Designing a nanobody against 4-aminobutyrate aminotransferase

The binder covers a largely hydrophobic patch of strands and loops on 4-aminobutyrate aminotransferase from Legionella cherrii, bordered by helices that carry charged side chains. All structures and binding outcomes described here are computed predictions, and none comes from an assay.

Target sequence: MKHVSTLSKVLHTKLSGFKEKYEIVGDFRGLGVMQAIELVEDKTTKEPNKAAADRLTRFCLEHGLVVLSCGGYGNVIRLLMPLSTDVNDLEIGLSIIEKGLKTL

Starting nanobody: QVQLQESGGGLVQAGGSLRLSCTVSGRTGSNYLMGWFRQAAGKGREFVAAMIWNGDNTYHTDSVKGRFTISKDSAKNTMYLQMNSLKPEDTAVYYCAHLDISRGFVRVEKYLNWGQGTQVTVSS

Folding the sequences together gives this model.
Amino acid sequence: MKHVSTLSKVLHTKLSGFKEKYEIVGDFRGLGVMQAIELVEDKTTKEPNKAAADRLTRFCLEHGLVVLSCGGYGNVIRLLMPLSTDVNDLEIGLSIIEKGLKTL
Amino acid sequence: QVQLQESGGGLVQAGGSLRLSCTVSGRTGSNYLMGWFRQAAGKGREFVAAMIWNGDNTYHTDSVKGRFTISKDSAKNTMYLQMNSLKPEDTAVYYCAHLDISRGFVRVEKYLNWGQGTQVTVSS
């Protein structure tokens, strides 16, 4: 599945960058196109940051992207997309997420 | 496909209250977001509030937080927007929206289903 592999590669590259650039991104995890971002107060302790997840989810919705929060502390953002997702739409969506991360 | 029917709009004085309703029918999907958007004259549609139908998550834009409350009655397949402390700037056509979110990364403009809209007018 060349298209799914392309989506997965773009996603892994971008999420790795987010983890490196933003203190509030404590980790990312998943399999292929099924990924999640964990938002934290502190990368070392990984104290959950529900407020950041709430703000990010709202920012994304206001900018035309639906992302869902989950996890026992409400600090995890799930990135589950249709396998038919256009690569350009994925890149636009990840750009919206990054813009939101910059405001946190 | 999905049918959305809004009701409850009208004319109200500033400080007053209205409750909007949206009845949902058809092929909604197993996991979906329901939302309210509004469009003031000469402007684009803007997000007001949303909820995940089979969950506890609700979202409100800052300008309505504390004044508007989104809720549902699952038995009636109806979503509500309780609007309190209304201001003239809340005047708009309010649209009910449905989005299949079986996946959690969805561009809104590609996948939203819209109702016909209901007019809310807040006079000073």
């Amino acid at each position: 599945m060349k298209h799914v592999s392309t989506l997965s590669k773009v996603l892994h590259t971008k999420l790795s960058g987010f983890k490196e650039k933003y203190e509030i991104v404590g980790d990312f995890r998943g399999l292929g196109v099924m990924q999640a971002i964990e938002l934290v107060e502190d990368k070392t302790t990984k104290e959950p940051n529900k407020a950041a997840a709430d703000r990010l989810t709202r920012f994304c919705l206001e900018h035309g992207l639906v992302v869902l929060s989950c996890g026992g502390y409400g600090n995890v953002i799930r990135l589950l997309m249709p396998l038919s997702t256009d690569v350009n739409d994925l890149e636009i969506g990840l750009s919206i997420i990054e813009k939101g991360l910059k405001t946190l | 496909q999905v049918q959305l029917q809004e009701s409850g709009g009208g004319l109200v004085q500033a400080g007053g209250s209205l409750r909007l309703s949206c009845t949902v029918s058809g092929r909604t999907g197993s996991n979906y977001l329901m939302g309210w958007f509004r469009q003031a004259a000469g402007k684009g549609r803007e997000f007001v509030a949303a909820m995940i139908w089979n969950g506890d998550n609700t979202y409100h834009t800052d300008s309505v937080k504390g004044r508007f409350t989104i809720s549902k009655d699952s038995a009636k397949n109806t979503m509500y927007l309780q609007m309190n402390s209304l201001k003239p700037e809340d005047t708009a056509v309010y649209y009910c929206a449905h989005l299949d979110i079986s996946r959690g990364f969805v561009r809104v403009e590609k996948y939203l289903n819209w109702g016909q809209g209901t007019q809310v007018t807040v006079s000073s």

Residues are numbered sequentially along each chain, without an antibody numbering scheme. Each step alters the working design, the best nanobody so far, and is compared with it.

Problem: Binder Leu33, in CDR1, only grazes target Val66. What does phenylalanine in place of Leu33 do?

Solution: The nanobody is predicted to bind more tightly, and the substitution is kept. The ring rests on target Leu61 and Val66, probably filling hydrophobic space that leucine leaves open.

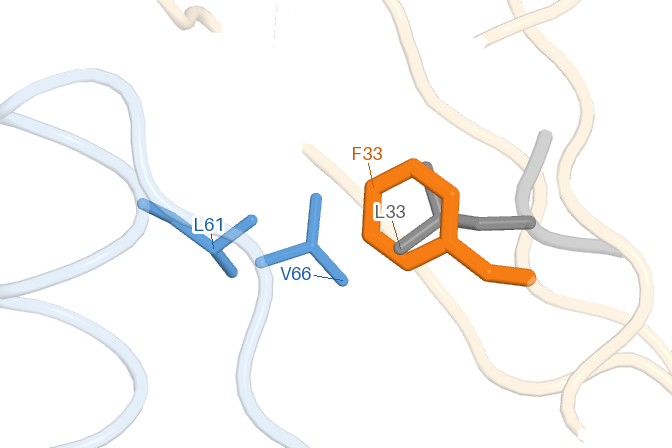
Phenylalanine (orange) in place of Leu33 (gray), with target Leu61 and Val66 (blue). Only one of the repeated predictions is pictured each time, with dashes for its possible hydrogen bonds; the text goes by what most predictions agree on, which may be fewer bonds.

Problem: In CDR3, Phe105 lies among target Leu65, Leu79, Met81 and their hydrophobic neighbors, Val106 meets target Val66 and Pro82, and Arg107 and Lys110 form salt bridges with target Asp89. What follows from threonine, leucine, lysine and arginine in their respective places?

Solution: The calculation disfavors the set, which is dropped. The pose shifts, with Leu106 taking over target Leu65 and Leu79 while Thr105 moves to target Leu68. Arg110 keeps a salt bridge but Lys107 has none. No single substitution can be blamed.

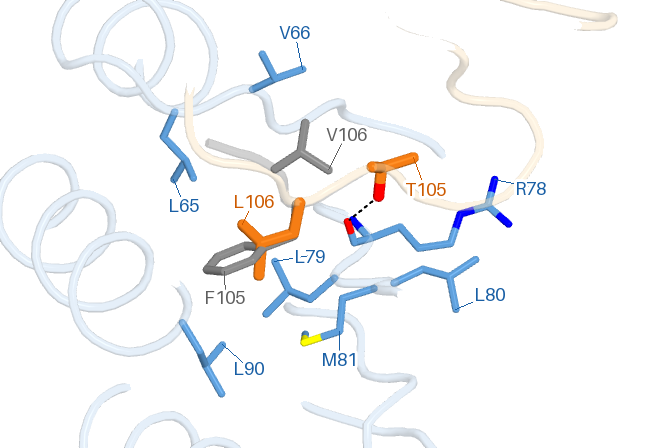
Threonine in place of Phe105 and leucine in place of Val106, near target Leu65, Leu79 and Leu80.

Problem: Tyr59, in CDR2, lies against target Thr57, Arg58 and Leu61. How does threonine in place of Tyr59 fare?

Solution: Predicted binding is far weaker, so tyrosine stays. The nanobody can no longer be placed reliably on the target. Threonine is probably too short to cover this helix as the ring does.

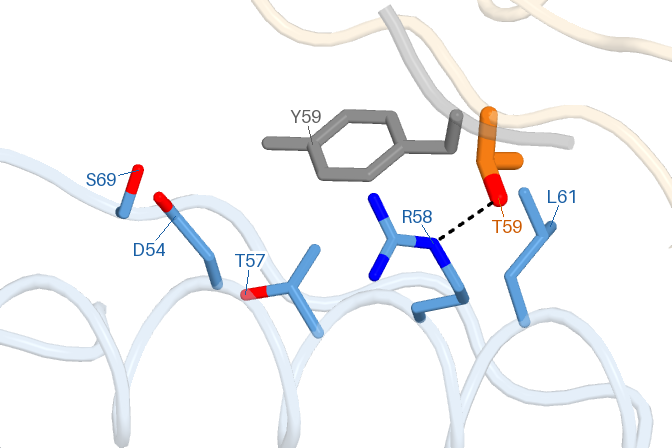
Threonine in place of Tyr59, near target Thr57, Arg58 and Leu61.

Problem: Arg103, in CDR3, leans on target Pro82. What about glutamine in place of Arg103?

Solution: This is predicted to be harmless but no help, and is not adopted. Glutamine also reaches target Pro82, suggesting that the contact needs no positive charge.

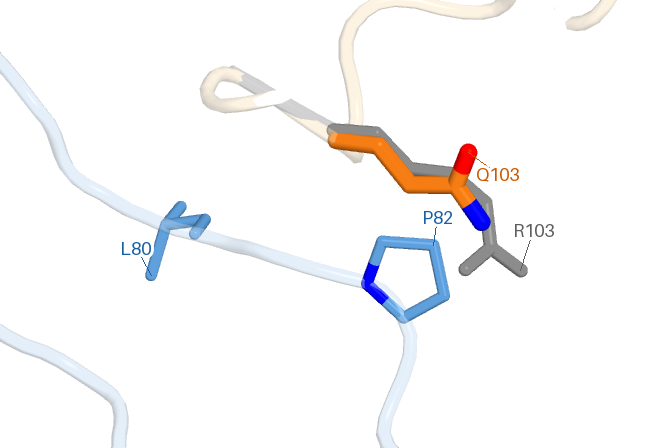
Glutamine in place of Arg103, with target Leu80 and Pro82.

Problem: Lys110, in CDR3, pairs its charge with target Asp89. What happens with asparagine in place of Lys110?

Solution: The calculation strongly disfavors it, and lysine remains. No dependable pose emerges. A short, neutral amide cannot form the salt bridge, which may anchor this version of the loop.

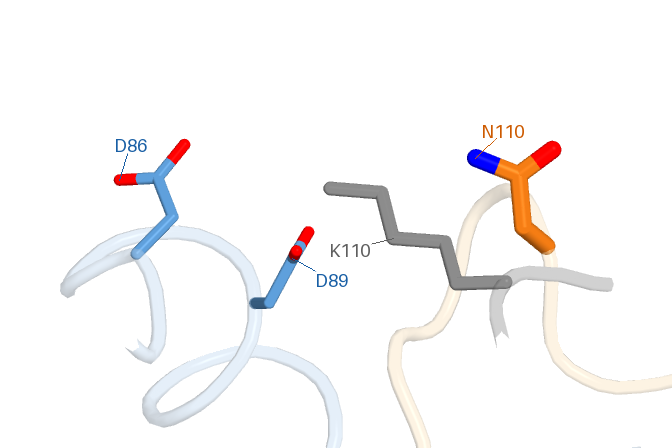
Asparagine in place of Lys110, with target Asp86 and Asp89.

Problem: Binder Arg103 still rests on target Pro82. What does tyrosine in place of Arg103 bring?

Solution: It is predicted to be helpful and joins the working design. Tyrosine touches target Met81 as well as Pro82, and its flat ring plausibly suits these nonpolar residues better than arginine or glutamine does.

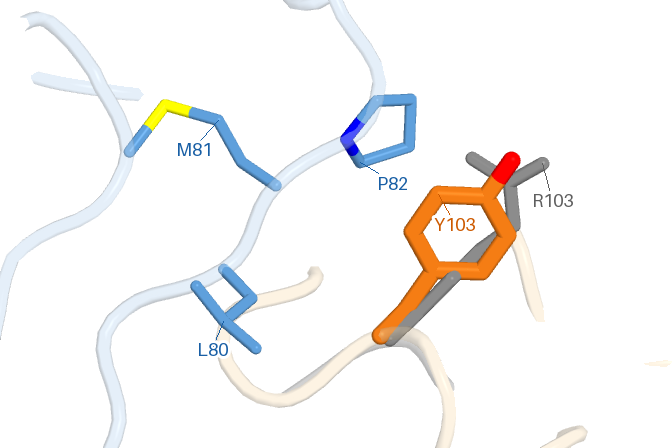
Tyrosine in place of Arg103, with target Leu80, Met81 and Pro82.

Problem: Binder Phe105 sits in a hydrophobic pocket that includes target Leu65, Leu79, Met81, Leu90 and Ile97. What does threonine in place of Phe105 do alone?

Solution: The variant is predicted to bind far more weakly and is discarded. Threonine keeps a backbone hydrogen bond to target Leu80 but loses the pocket contacts, a likely cause. Binder Tyr103 also leaves target Met81 and Pro82.

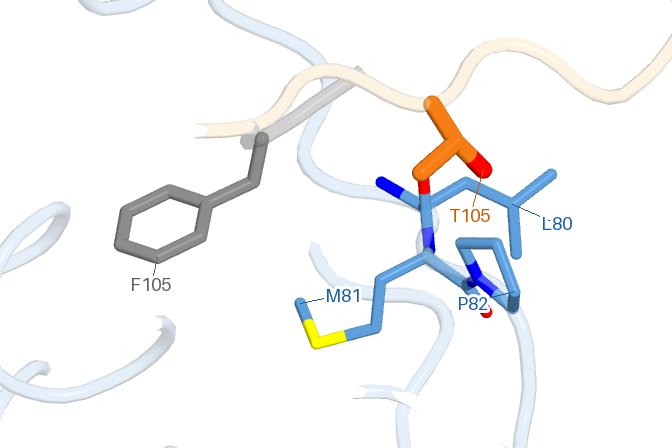
Threonine in place of Phe105, the old binder laid onto the new pose, with target Leu80, Met81 and Pro82.

Problem: In CDR3, Gly104 bonds to the backbone of target Leu80, Phe105 fills the pocket, Arg107 contacts target Asp89 and Ile92, and Glu109 has no steady partner. What comes of alanine, threonine, leucine and valine in their respective places?

Solution: The calculation favors the combination, and all four are carried forward. Thr105 touches target Leu68 and Leu80 and hydrogen-bonds to their backbones and that of Arg78. Ala104 and Leu107 meet target Pro82, while Leu107 and Val109 form backbone bonds with target Val66 and Gly64, respectively. Binder Val106 takes over target Leu65 and Leu79. The loop appears to slide by one residue, which may explain why threonine now fits, though the credit belongs to the group.

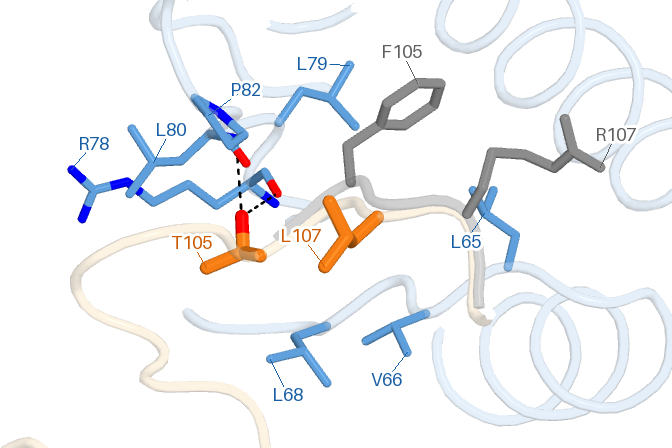
Threonine in place of Phe105 and leucine in place of Arg107, the old binder laid onto the new pose, near target Val66, Leu68, Leu80 and Pro82.

Problem: Binder Leu107 touches target Pro82 and bonds to the backbone of target Val66. What is the effect of glutamine in place of Leu107?

Solution: It is predicted to be harmful, so leucine stays. The backbone bond survives, but both this residue and binder Tyr103 lose target Pro82. A polar amide is probably a poorer partner for the proline ring.

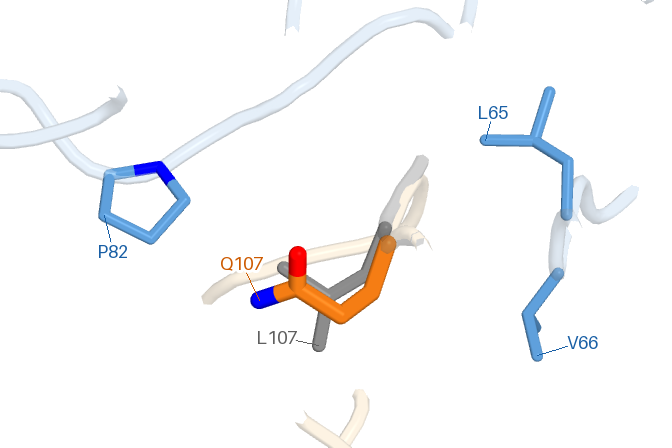
Glutamine in place of Leu107, with target Leu65, Val66 and Pro82.

Problem: Binder Phe33 covers target Leu61 and Val66. How does tyrosine in place of Phe33 compare?

Solution: Modelled binding is much weaker, and the substitution is rejected. The ring touches the same residues, so its contacts do not explain the loss. One possibility is that the added hydroxyl is costly to bury on a nonpolar surface.

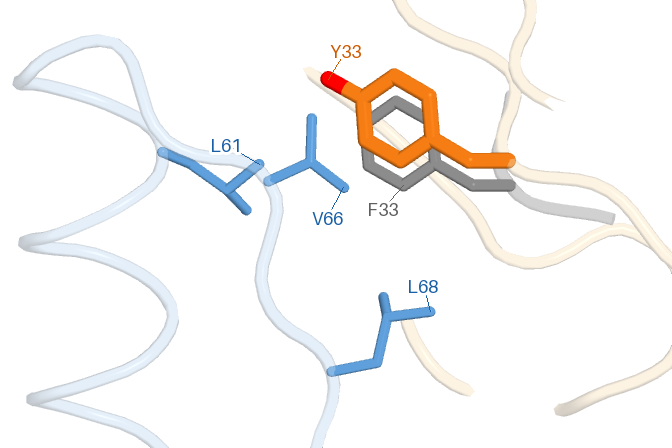
Tyrosine in place of Phe33, with target Leu61, Val66 and Leu68.

Problem: Binder Thr105 hydrogen-bonds to target Leu68, Arg78 and Leu80. What if phenylalanine returns in place of Thr105?

Solution: This step is strongly disfavored by the calculation, and threonine remains. The ring regains target Leu65 and Leu79, but the bonds to Leu68 and Arg78 disappear, and binder Val106 loses target Leu65. The preferred residue here seems to depend on the surrounding loop.

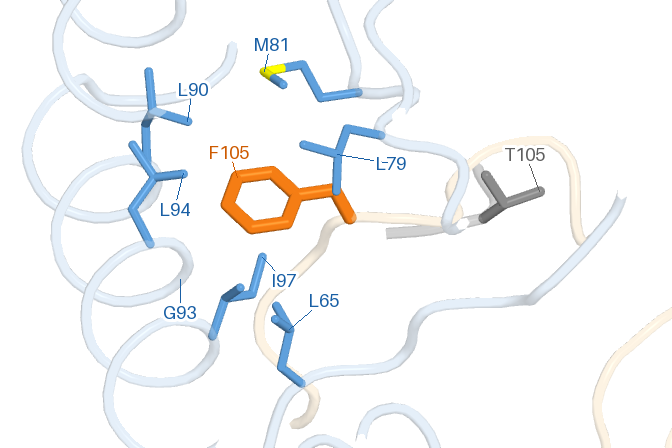
Phenylalanine in place of Thr105, the old binder laid onto the new pose, near target Leu65, Leu79 and Met81.

Problem: Ile52, in CDR2, touches target Leu68. What changes with methionine in place of Ile52?

Solution: Predicted binding is about the same, and isoleucine stays. Methionine makes the same contact, so either hydrophobic side chain appears to serve.

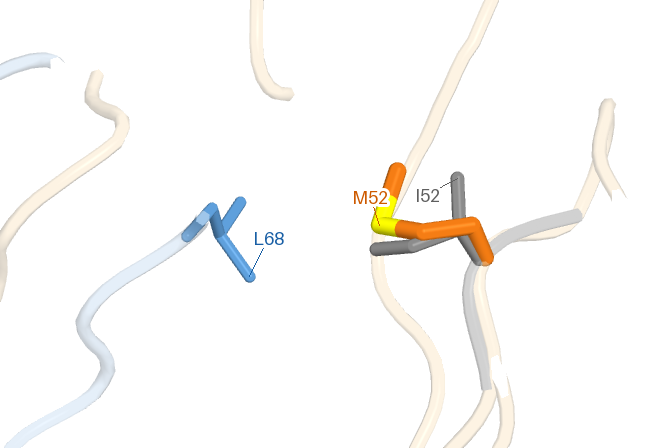
Methionine in place of Ile52, with target Leu68.

Problem: Binder Phe33 meets target Leu61 and Val66, Ala104 meets target Pro82, Thr105 bonds to the target backbone, and Tyr111 hydrogen-bonds to target Asp89. What results from leucine, glycine, phenylalanine and aspartate in their respective places?

Solution: The set is predicted to be very harmful and is dropped. The pose shifts, Leu33 misses target Val66, Gly104 makes only faint contact, and Phe105 re-enters the pocket. Asp111 finds no steady partner, perhaps repelled by target Asp89. This step cannot separate the four effects.

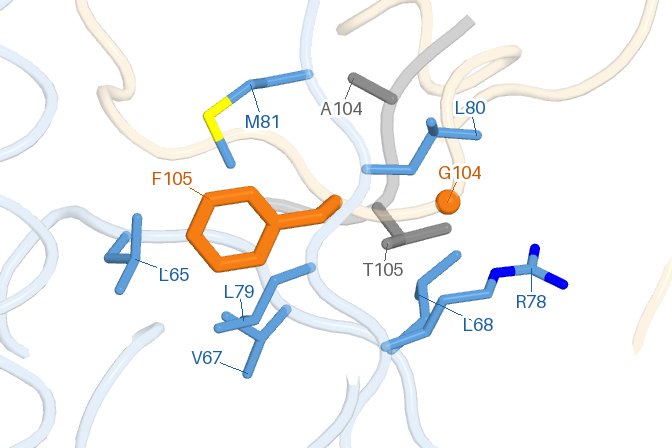
Phenylalanine in place of Thr105 and glycine in place of Ala104, near target Leu65, Leu68, Leu79 and Leu80.

Problem: Binder Leu107 lies against target Pro82, its backbone paired with target Val66. What does phenylalanine in place of Leu107 do?

Solution: The nanobody is predicted to bind much more weakly, so leucine is kept. Phenylalanine preserves both contacts, but binder Tyr103 leaves target Pro82 and binder Thr105 loses its backbone bond to target Leu68. The bulkier ring may push its loop neighbors out of position.

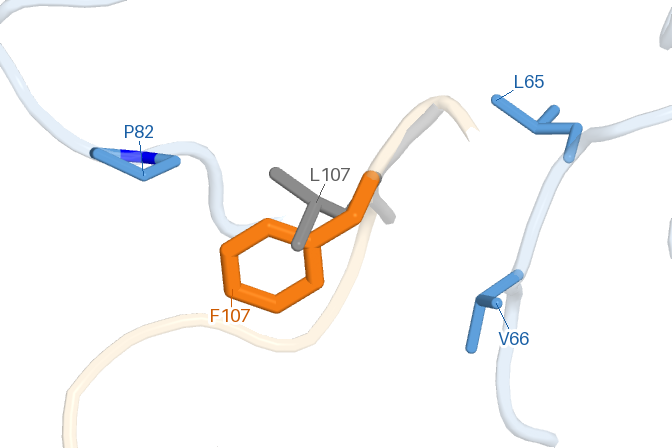
Phenylalanine in place of Leu107, with target Leu65, Val66 and Pro82.

Problem: Tyr111, in CDR3, lies against target Asp89 and hydrogen-bonds to it. What about glutamine in place of Tyr111?

Solution: The calculation shows no clear preference, and tyrosine is retained. Glutamine only brushes target Asp89, which suggests that the hydrogen bond adds little.

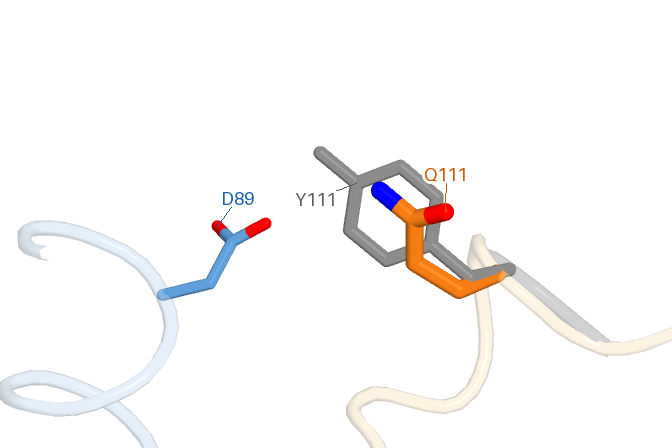
Glutamine in place of Tyr111, with target Asp89.

Problem: Binder Tyr103 rests on target Pro82. How does leucine in place of Tyr103 fare?

Solution: It is predicted to be harmless, without a gain, and tyrosine stays. Leucine merely skims target Leu80, Met81 and Pro82. The ring may matter less now that binder Ala104 and Leu107 also cover the proline.

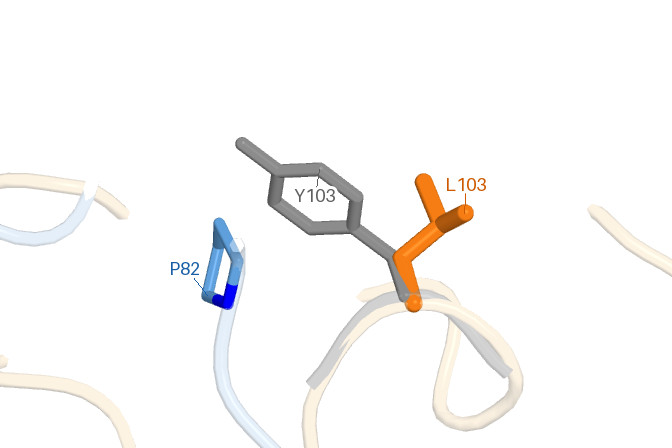
Leucine in place of Tyr103, with target Pro82.

Problem: Binder Val109 touches target Gly64 and Leu65 and bonds to the glycine's backbone. What happens with tryptophan in place of Val109?

Solution: The calculation disfavors it, and valine remains. Tryptophan makes the same contacts, so they leave the result unexplained. Valine's preference for an extended backbone may suit this position better.

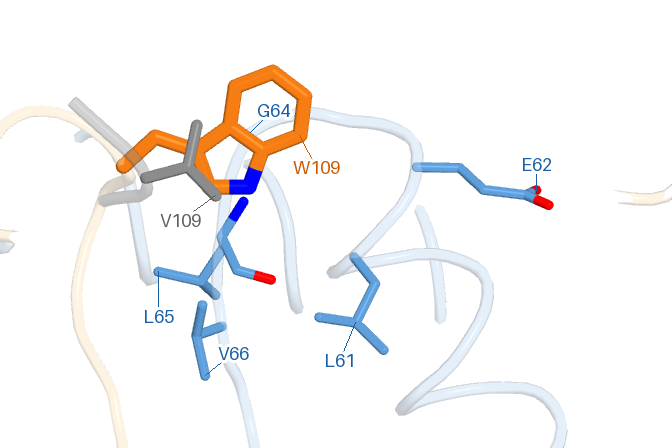
Tryptophan in place of Val109, near target Gly64 and Leu65.

Problem: Binder Val106 meets target Leu65 and Leu79 and bonds to the backbone of Leu80. What follows from glycine in place of Val106?

Solution: Predicted binding hardly changes, and the working design keeps valine. Glycine pairs with the backbone of target Val66 instead, and binder Thr105 loses target Leu68. New contacts from binder Leu107 to target Met81 and from binder Val108 to target Ile92 may offset the losses.

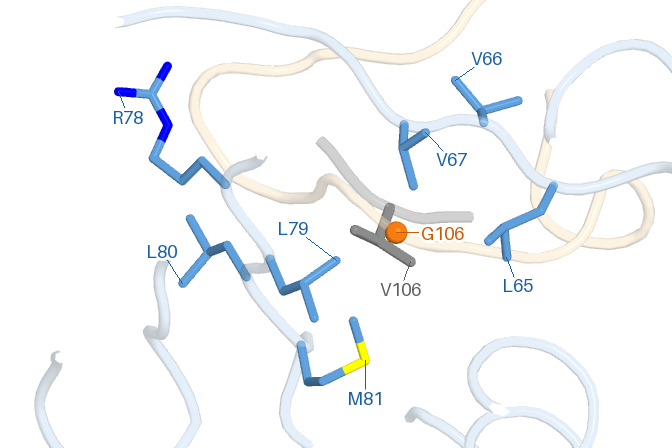
Glycine in place of Val106, near target Leu65, Val66, Leu79 and Leu80.

Problem: Binder Phe33 sits on target Leu61 and Val66. What is the effect of proline in place of Phe33?

Solution: This is predicted to be very harmful and is not kept. The nanobody finds no reliable placement. Proline removes the aromatic ring and may also distort the CDR1 backbone.

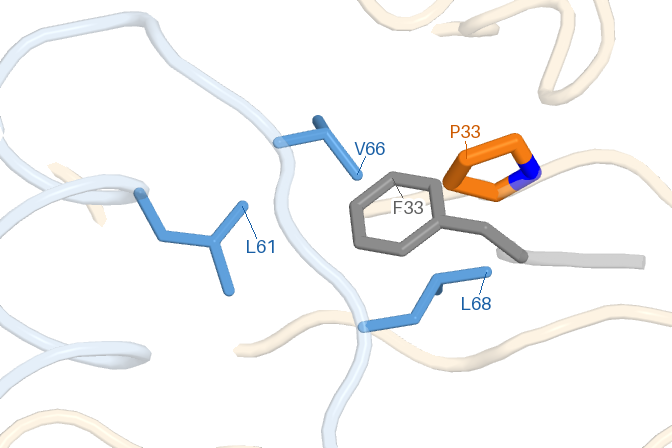
Proline in place of Phe33, with target Leu61, Val66 and Leu68.

The best design overall comes from the eighth step and differs from the start by Phe33, Tyr103, Ala104, Thr105, Leu107 and Val109. It is predicted to bind far more tightly than the starting nanobody, and its interface is modelled with confidence.

Final nanobody: QVQLQESGGGLVQAGGSLRLSCTVSGRTGSNYFMGWFRQAAGKGREFVAAMIWNGDNTYHTDSVKGRFTISKDSAKNTMYLQMNSLKPEDTAVYYCAHLDISYATVLVVKYLNWGQGTQVTVSS

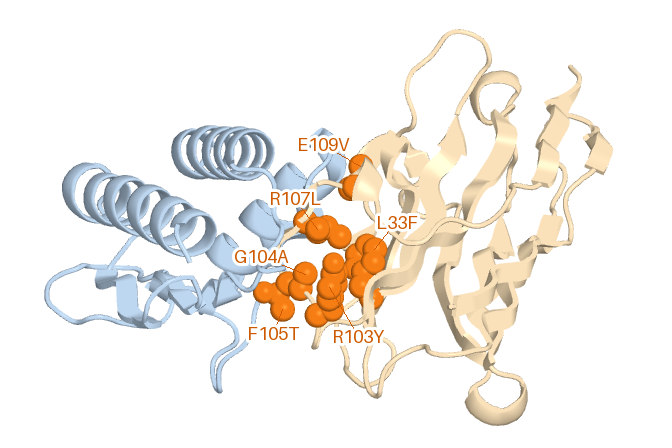
The final complex, with the target pale blue, the binder pale orange and the side chains that differ from the start as orange spheres.

The predictions favor a binder with aromatic rings on the target helix around Leu61: phenylalanine at binder position 33, which also reaches target Val66, and tyrosine at 59. They also favor a CDR3 that hydrogen-bonds along the backbone of target Gly64, Val66, Leu68 and Leu80, with threonine at binder position 105, a medium-sized hydrophobic leucine at 107 against target Pro82, and a compact valine at 109. Threonine at 105 is favored only alongside its neighboring substitutions, and the earlier loop prefers phenylalanine there. In the final design, positions 52, 103, 106 and 111 each tolerate the one substitution tried alone.

The calculation advises against leucine, tyrosine or proline at binder position 33, a short threonine at 59, polar glutamine at 107, and bulky rings at 105, 107 or 109 in the final loop. It also favors keeping a positive charge at 110 near target Asp89, although that preference is tested only in the earlier loop.